The target was U6 snRNA-associated Sm-like protein LSm4 from Dothideomycetes.

Target sequence: MLVELKSGETLNGHLVASDTWMNLTLKEVVQTSPDGDRFWRLPEVYVRGNNVRAPPPPLSLPSCSSCR

Starting minibinder: SRRERLISDLEQLILYMIVLANETGDPDLKAAVQFFLRLLNALHDRRTAEAKRLIRSDGFGRSRATYRRFFPPDYADSAEAFLDALEAYVRRLQ

Predicted structure:
Amino acid sequence: MLVELKSGETLNGHLVASDTWMNLTLKEVVQTSPDGDRFWRLPEVYVRGNNVRAPPPPLSLPSCSSCR
Amino acid sequence: SRRERLISDLEQLILYMIVLANETGDPDLKAAVQFFLRLLNALHDRRTAEAKRLIRSDGFGRSRATYRRFFPPDYADSAEAFLDALEAYVRRLQ
């Protein structure tokens, strides 16, 4: 799962938990710097939900809701 | 695989709900997030009896009714189709 932060950083990992304040816990994360030049592998990342940028990319559902 | 696609789609659905719950502060939407997280973890850990129990519970229907109040119509239709497919998949698990 890919999560983009308001900072421009991206987190690619597995969603495992959220708390009552809608903060996320991700596991087996690859964090990418905003410019894409640096990568970090992290076993676990705690993310504040208000740092998550805009709704995630469209679900990989049956195709036509965004057909052009 | 079908399992991996369904798990990935469920993760994306939960993330969208989390963003909306942060924006609205709605406690029912937050509860729906927690419900779908339990289902996600049961599927990820291959706890089939737990996944089936969750699908059959009142919480599944309540959570689906809850997100319909918040999702854009096109997205809600897509989420319903996905969750119907996920429910069918879980019911067939051994």
């Amino acid at each position: 799962m890919l999560v983009e932060l308001k900072s421009g950083e991206t987190l690619n990992g597995h969603l495992v938990a959220s708390d009552t304040w809608m903060n996320l816990t991700l596991k087996e994360v690859v964090q990418t710097s905003p410019d894409g030049d640096r990568f970090w592998r992290l076993p676990e990342v705690y993310v504040r939900g208000n740092n998550v940028r805009a709704p995630p990319p469209p679900l990989s559902l049956p195709s036509c809701s965004s057909c052009r | 695989s079908r399992r991996e696609r369904l798990i990935s789609d469920l993760e994306q659905l939960i993330l969208y709900m989390i963003v909306l719950a942060n924006e609205t502060g709605d406690p029912d939407l937050k509860a729906a997030v927690q419900f779908f997280l339990r289902l996600l973890n049961a599927l990820h850990d291959r706890r089939t009896a737990e996944a089936k129990r969750l699908i059959r519970s009142d919480g599944f229907g309540r959570s689906r009714a809850t997100y319909r109040r918040f999702f854009p119509p096109d997205y809600a239709d897509s989420a319903e189709a996905f969750l119907d497919a996920l429910e069918a998949y879980v019911r067939r698990l051994q």

Every structure and binding effect described here was predicted by computation, not measured.

## Variant 1: Y75→W, S78→W

Both swaps were in the binder's helix 5, where neither Y75 nor S78 had a steady hold on the target. The predicted affinity of the pair far exceeded that of the starting design. This variant became the reference, meaning the best design so far, on which later swaps were made.

W75 lay along the target's proline run, P55 to P58, and hydrogen-bonded to the P55 backbone, while W78 packed against target P58 and P62. Proline rings stack well on aromatic faces, which likely explained the gain, though the credit could not be divided between the swaps.

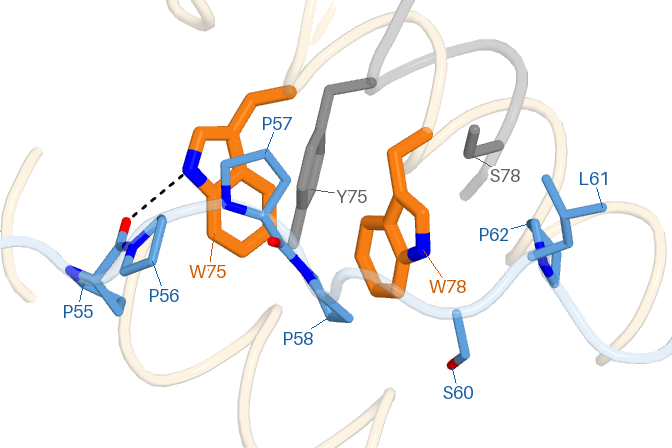
Y75→W and S78→W beside target P55–P58 and S60–P62, with old side chains gray, new ones orange and target residues blue. Each close-up shows one of several predicted models, with close polar atoms joined by dashes; a bond that most other predictions lack is treated as absent in the text.

## Variant 2: W75→D

The binder's W75 covered target P55 to P58 and bonded to the P55 backbone. The aspartate variant was predicted to bind far worse and was dropped.

D75 reached only target P58, and the binder's L15 and V19 lost touch with target V52. A short, charged side chain presumably could not replace a broad ring against prolines.

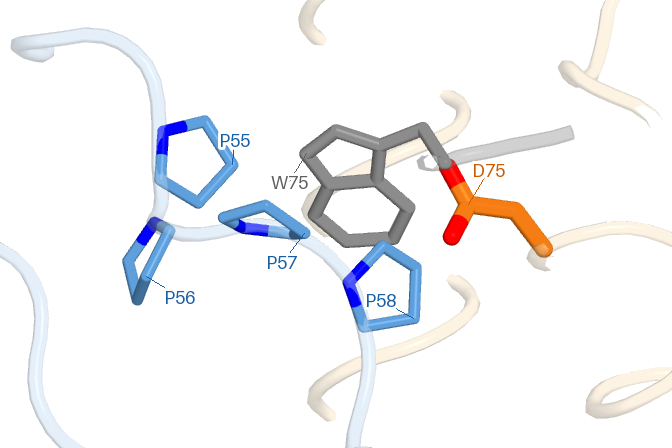
W75→D beside target P55–P58.

## Variant 3: D9→Y, L43→V, A81→P

The binder's D9, in helix 1, only grazed target P58, while L43 in helix 2 and A81 in helix 5 had no steady contact. With these swaps, predicted affinity increased, and all were carried into the new reference.

Y9 packed on target P58, P81 brushed target P62, and V43 stayed out of contact. Another aromatic ring against the prolines was the most plausible cause, but Y9 was never tried alone.

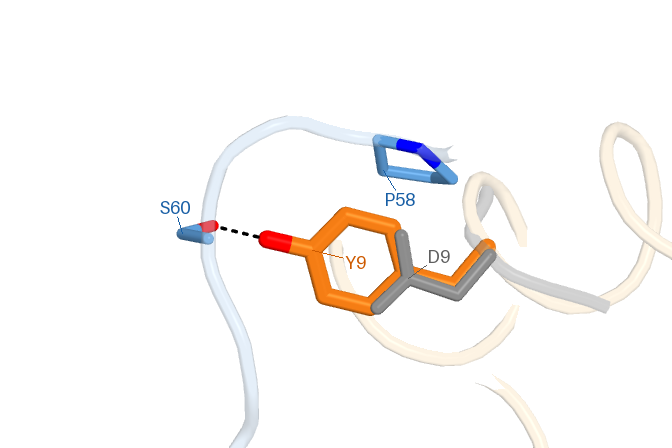
D9→Y near target P58 and S60.

## Variant 4: V33→T

V33, in the binder's helix 2, packed against target M22. Threonine here seemed unfavorable to modelled binding and was not kept.

T33 still touched that methionine, and a few contacts even appeared elsewhere, so the contacts alone did not explain the loss. Threonine has valine's shape with a hydroxyl replacing a methyl, and that polar group may have suited a greasy neighbor poorly.

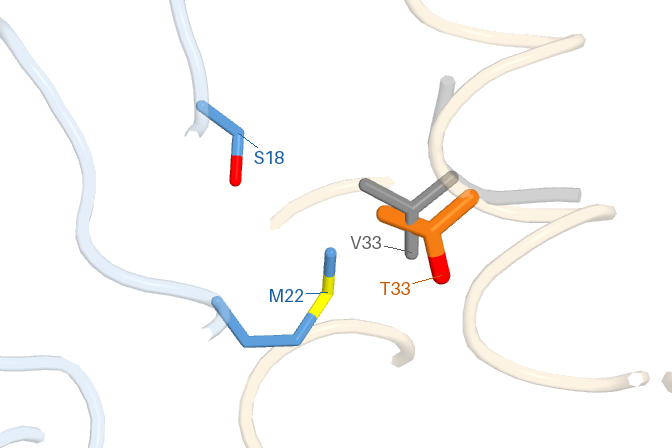
V33→T near target S18 and M22.

## Variant 5: N41→K, W75→Y

The binder's N41, in helix 2, hydrogen-bonded to the backbone of target V16, and W75 lay on the proline run. The computed affinity with both swaps trailed far behind the reference, which stayed in place.

K41 kept its bond. Y75 bonded to the backbone of target P55 and P56 but stopped packing on P55, and the binder's Q12 and W78 lost proline contacts. The smaller ring may have supported this patch less well, although the lysine could have contributed.

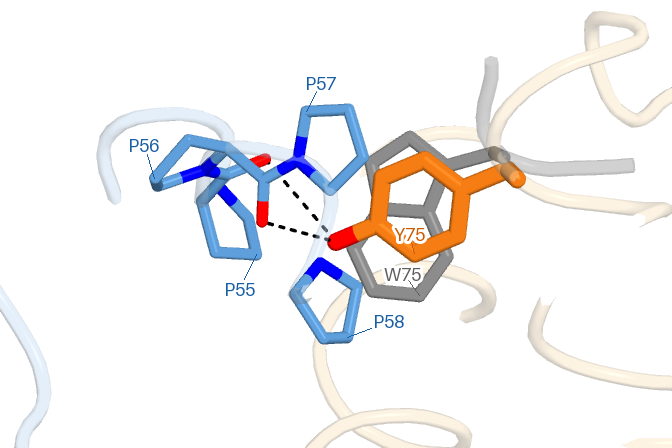
W75→Y beside target P55–P58.

## Variant 6: Q12→T, D74→E, W75→Y

In the binder, Q12 of helix 1 touched target P58, D74 of helix 5 touched P57, and W75 spanned P55 to P58. This variant was predicted to bind worse and was set aside.

T12 packed on target P55 and P58, while E74 only skimmed P57. Y75 bonded to the P55 and P56 backbone but no longer covered P58. The extra hydrogen bonding apparently did not make up for lost ring surface, though no swap was isolated.

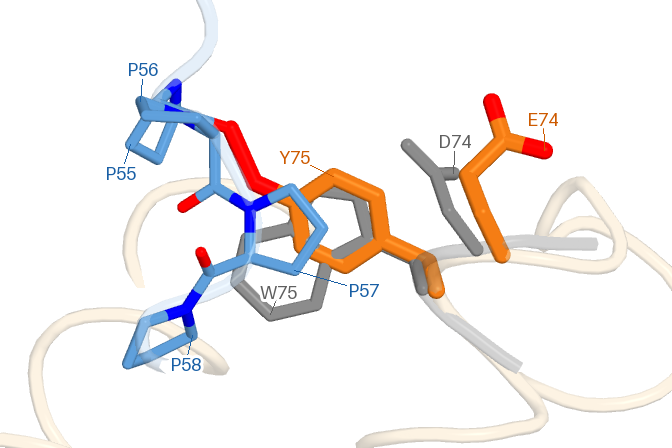
W75→Y and D74→E beside target P55–P58.

## Variant 7: I18→Y, W78→Y, F82→L

The binder's I18, in helix 1, packed on target M22 and L24. In helix 5, W78 rested on target P57 and P58, and F82 on P62. With all three changed, expected affinity fell sharply, and the reference stood.

Y18 kept the old contacts and added backbone bonds to target M22 and G49. However, Y78 lost target P57, L82 hardly reached P62, and several helix 1 contacts disappeared. Either crowding at position 18 or thinner coverage of the prolines could have been responsible.

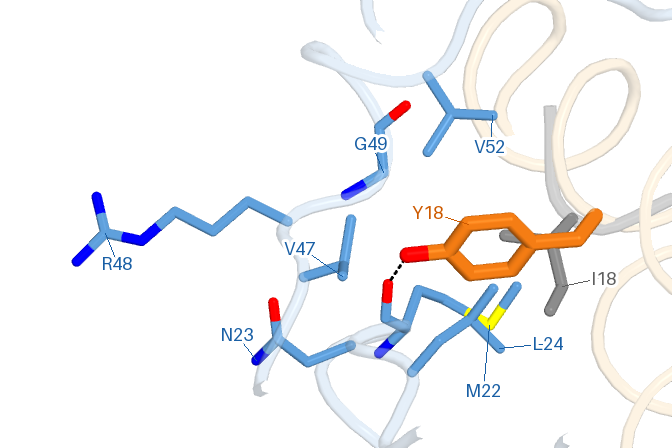
I18→Y among target M22–L24, V47–G49 and V52.

## Variant 8: Q12→K, P81→S, A85→N

The binder's Q12 touched target P58, P81 just brushed target P62, and A85 in helix 5 made no steady contact. The combination appeared unfavorable to predicted binding and was discarded.

K12 still packed on target P58, and neither S81 nor N85 engaged the target. So little changed at the interface that the contacts offered no clear reason.

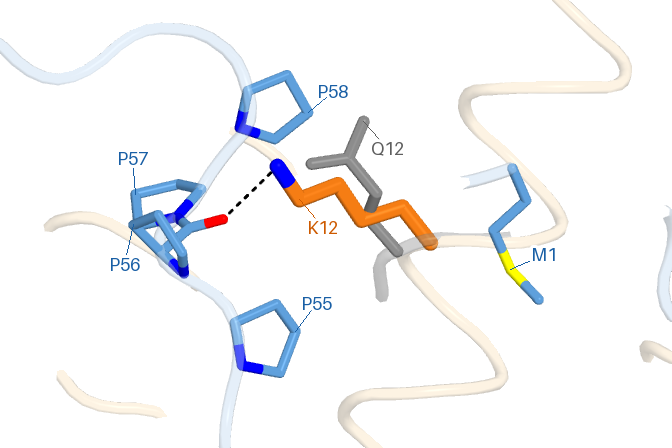
Q12→K near target M1 and P55–P58.

## Variant 9: L15→F, Y16→M, K30→I

The binder's L15, in helix 1, nestled among target M1, V3, V52 and P55. Its neighbor Y16 touched target P55, and K30 in helix 2 touched target M22. The affinity predicted for this trio fell far short of the reference, so it went no further.

All these contacts survived, and F15 also reached target L24, but the binder's V19 lost target V52. The bulkier phenylalanine may have displaced its neighbors, or the loss of the ring at position 16 may have mattered.

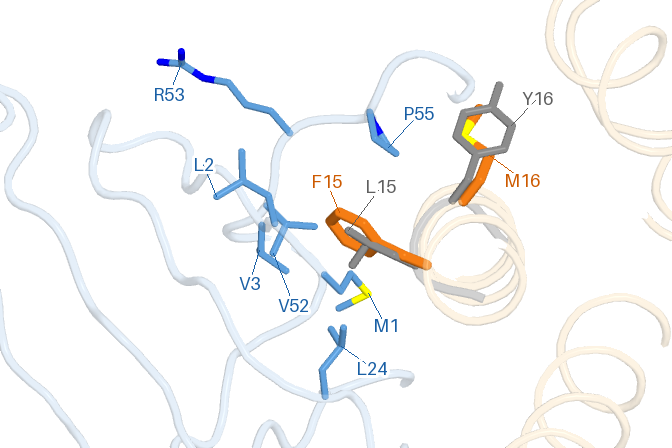
L15→F and Y16→M near target M1–V3, L24, V52, R53 and P55.

## Variant 10: W75→Y, E80→D

The binder's W75 lay across target P55 to P58, whereas E80, in the same helix, had no steady contact. The variant was expected to bind much worse and was not retained.

Y75 again bonded to the backbone of target P55 and P56 but missed P58, and the binder's W78 lost P57. Since D80 stayed off the target, this was the clearest hint that tyrosine could not stand in for tryptophan.

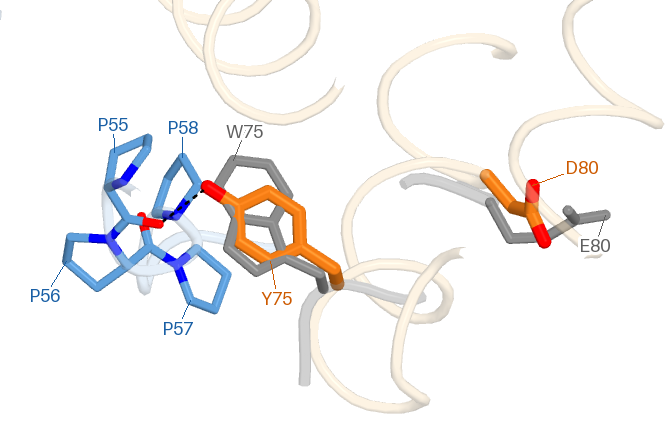
W75→Y beside target P55–P58.

## Variant 11: W75→I, A85→G

These swaps replaced the binder's proline-covering W75 and the noncontacting A85. Modelled affinity decreased steeply, leaving the reference unchanged.

I75 touched target P57 and L59 without a backbone bond, and the binder's Y9 and Y16 lost their proline contacts. Hydrophobicity alone was apparently not enough at position 75, though glycine may also have loosened helix 5.

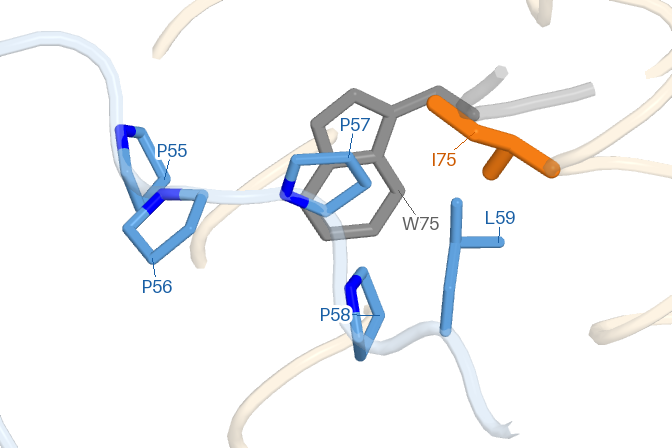
W75→I beside target P55–L59.

## Variant 12: H44→R

H44, in the binder's helix 2, had no steady contact with the target. Arginine here seemed favorable to predicted binding, and this variant became the reference.

R44 hydrogen-bonded to the backbone of target L15, and the binder's N22 regained a bond to the backbone of target M22. Arginine is long and a good donor, so it likely reached a strand carbonyl that histidine could not. As a lone swap, it could take the credit.

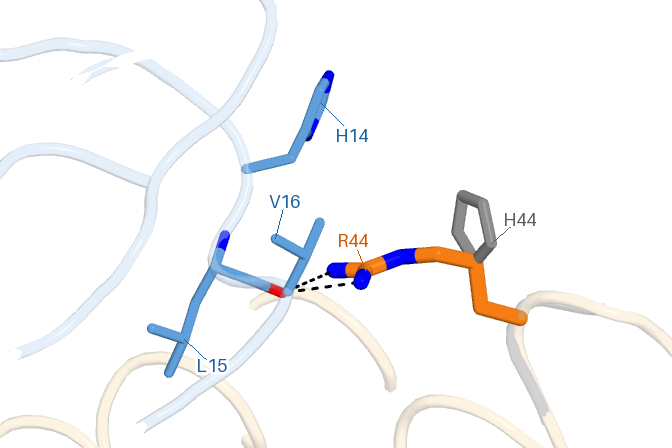
H44→R beside target H14, L15 and V16.

## Variant 13: L15→W, V19→T

The binder's L15 sat among target M1, V3, V52 and P55, and V19, a turn further along, packed on target V52 and A54. The pair's computed affinity lagged far behind the reference, and it was dropped.

W15 gained target L2 and a backbone bond to R53, but both new residues lost target V52. An oversized ring and a more polar neighbor probably fitted this hydrophobic patch poorly.

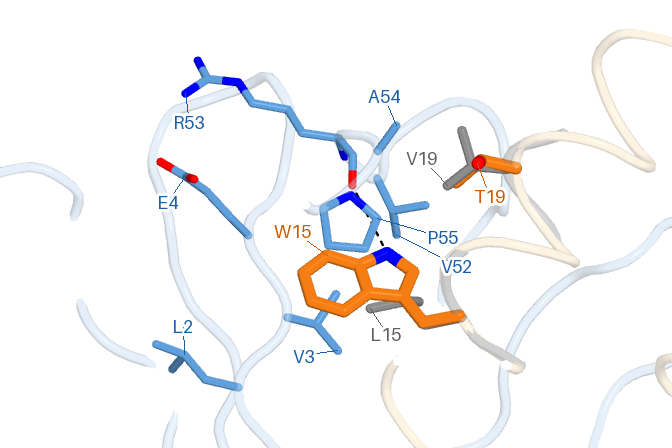
L15→W and V19→T near target L2–E4 and V52–P55.

## Variant 14: R2→A, E11→V

In the binder's helix 1, R2 had no steady contact, while E11 packed on target M1 and L15 and bonded to the latter's backbone. The variant was predicted to bind far worse and was not kept.

No reliable bound arrangement emerged, so there were no new contacts to interpret. Valine's side chain cannot hydrogen-bond, making the loss of E11 the likelier cause, though it was not isolated.

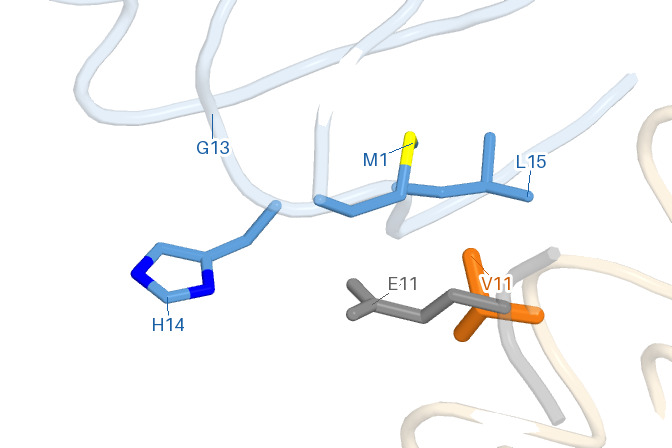
E11→V near target M1 and G13–L15.

## Variant 15: I14→V, Q34→M, L40→H

The binder's I14, in helix 1, packed on target L15, which L40 in helix 2 only grazed. Q34, also in helix 2, bonded to the backbone of target S18. With these swaps, expected affinity dropped a long way, and the reference held.

V14 and H40 kept similar contacts, while M34 traded the hydrogen bond for packing on target S18 and M22. The binder's E11 also lost its backbone bond. Weaker polar anchoring along this target strand was a plausible explanation.

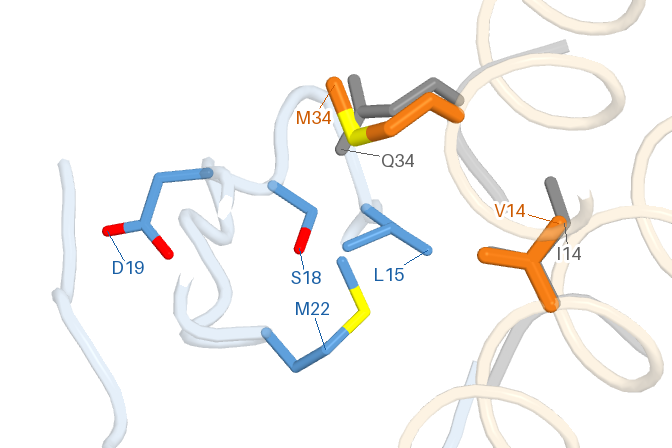
Q34→M and I14→V near target L15, S18, D19 and M22.

## Variant 16: Y16→H, L37→N, P81→D

The binder's Y16 touched target P55, L37 in helix 2 covered target L15, A17 and S18, and P81 had no steady contact. The set looked strongly unfavorable to modelled binding and was discarded.

H16 stayed on target P55 and D81 brushed L61, but N37 retained only target A17. Putting a polar amide in place of leucine probably cost useful nonpolar packing, with the other swaps possibly adding to the loss.

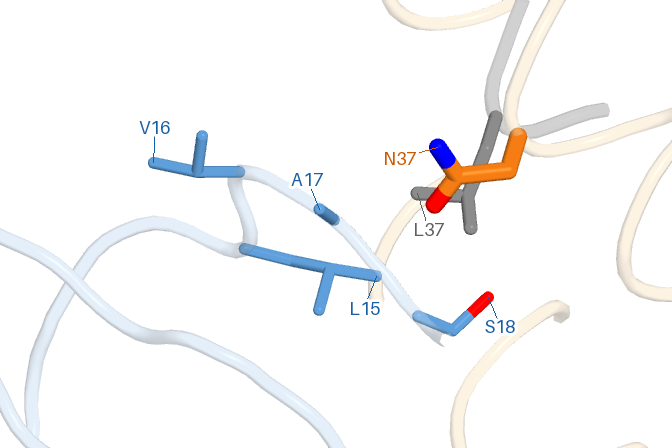
L37→N beside target L15–S18.

## Variant 17: Y16→T

The binder's Y16 packed against target P55. The predicted affinity with threonine trailed that of the reference, so tyrosine stayed.

T16 still touched target P55, but the binder's Q12 lost target P58. A small side chain likely offered the proline less surface than tyrosine's broad ring.

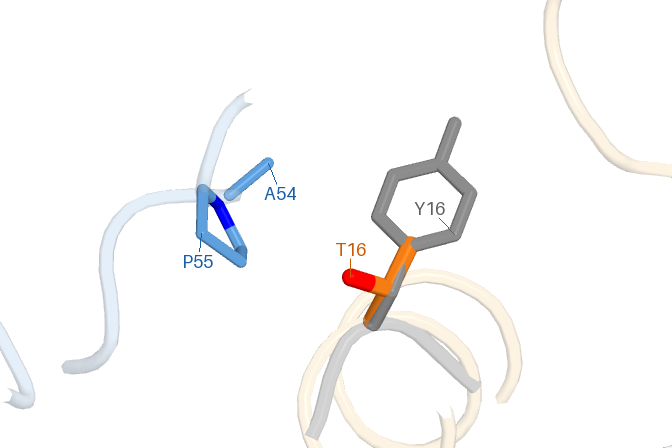
Y16→T near target A54 and P55.

## Variant 18: R44→Y, W75→V

The binder's R44 bonded to the backbone of target L15, and W75 held the proline run. This variant was computed to bind much worse and was set aside.

Y44 packed on target H14 without the hydrogen bond, V75 scarcely reached target P58, and the binder's Y9 lost target P58 and S60. Both swaps removed interactions that had looked useful, so both probably contributed.

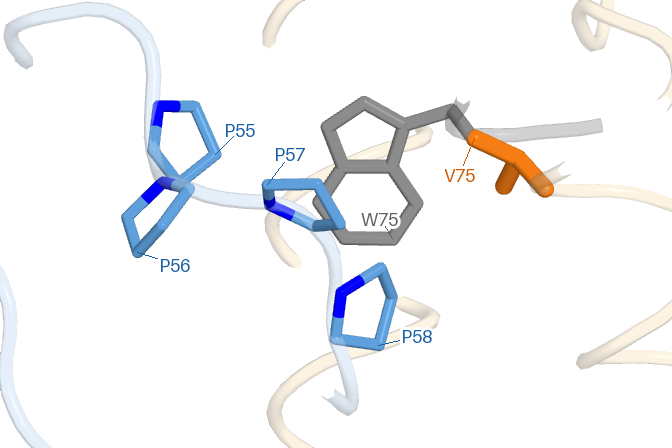
W75→V beside target P55–P58.

## Variant 19: R5→K, L15→V, L40→Y

In the binder, R5 of helix 1 had no steady contact, L15 packed among target M1, V3, V52 and P55, and L40 skimmed target L15. Predicted affinity decreased greatly with these swaps, and none was kept.

K5 stayed off the target, and V15 reached only target M1. Y40 packed on target L15 and bonded to its backbone, but the binder's Q34 and N41 lost their backbone bonds. Valine was probably too short for its patch, and tyrosine may have crowded helix 2.

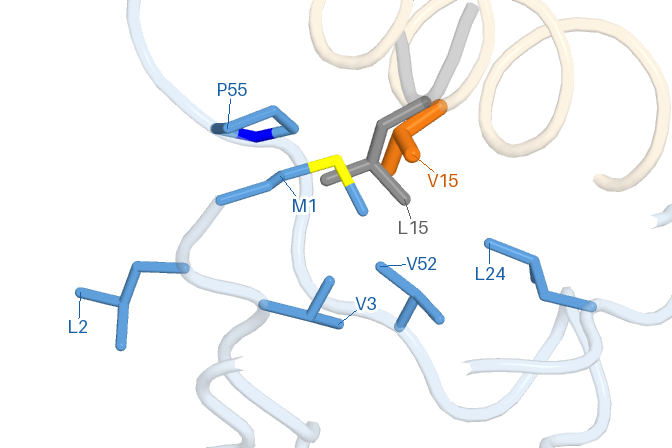
L15→V near target M1–V3, L24, V52 and P55.

## What the predictions favored

The best design was variant 12, carrying D9→Y, L43→V, H44→R, Y75→W, S78→W and A81→P. It had a confidently modelled interface and was predicted to bind far better than the start.

Final sequence: SRRERLISYLEQLILYMIVLANETGDPDLKAAVQFFLRLLNAVRDRRTAEAKRLIRSDGFGRSRATYRRFFPPDWADWAEPFLDALEAYVRRLQ

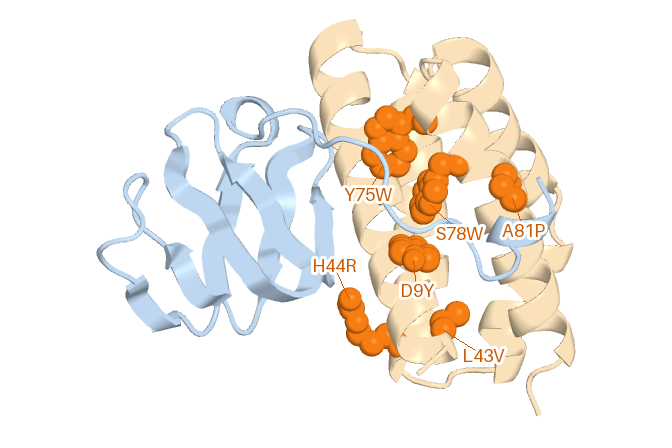
The final complex, with the target pale blue, the binder pale orange and side chains that differ from the start as orange spheres.

Against the target's proline-rich stretch, P55 to P62, the predictions favored large aromatics: the binder's Y9, Y16, W75, W78 and F82. The evidence was strongest for W75, since every variant that replaced it fared worse, including those with tyrosine.

The target's nonpolar patches appeared to prefer well-fitting aliphatic side chains. The binder's L15 and V19 served the patch around target V3 and V52, I18 and V33 met target M22, and I14 and L37 met target L15. Variants with either larger or smaller residues at binder position 15 lost ground, though always alongside other swaps.

Along the backbone of target L15 to S18, the predictions favored polar side chains able to reach it and hydrogen-bond: the binder's E11, Q34, N41 and R44. The changes to avoid were shrinking the rings over the prolines, putting polar groups into the nonpolar patches, and trading these backbone bonds for packing alone.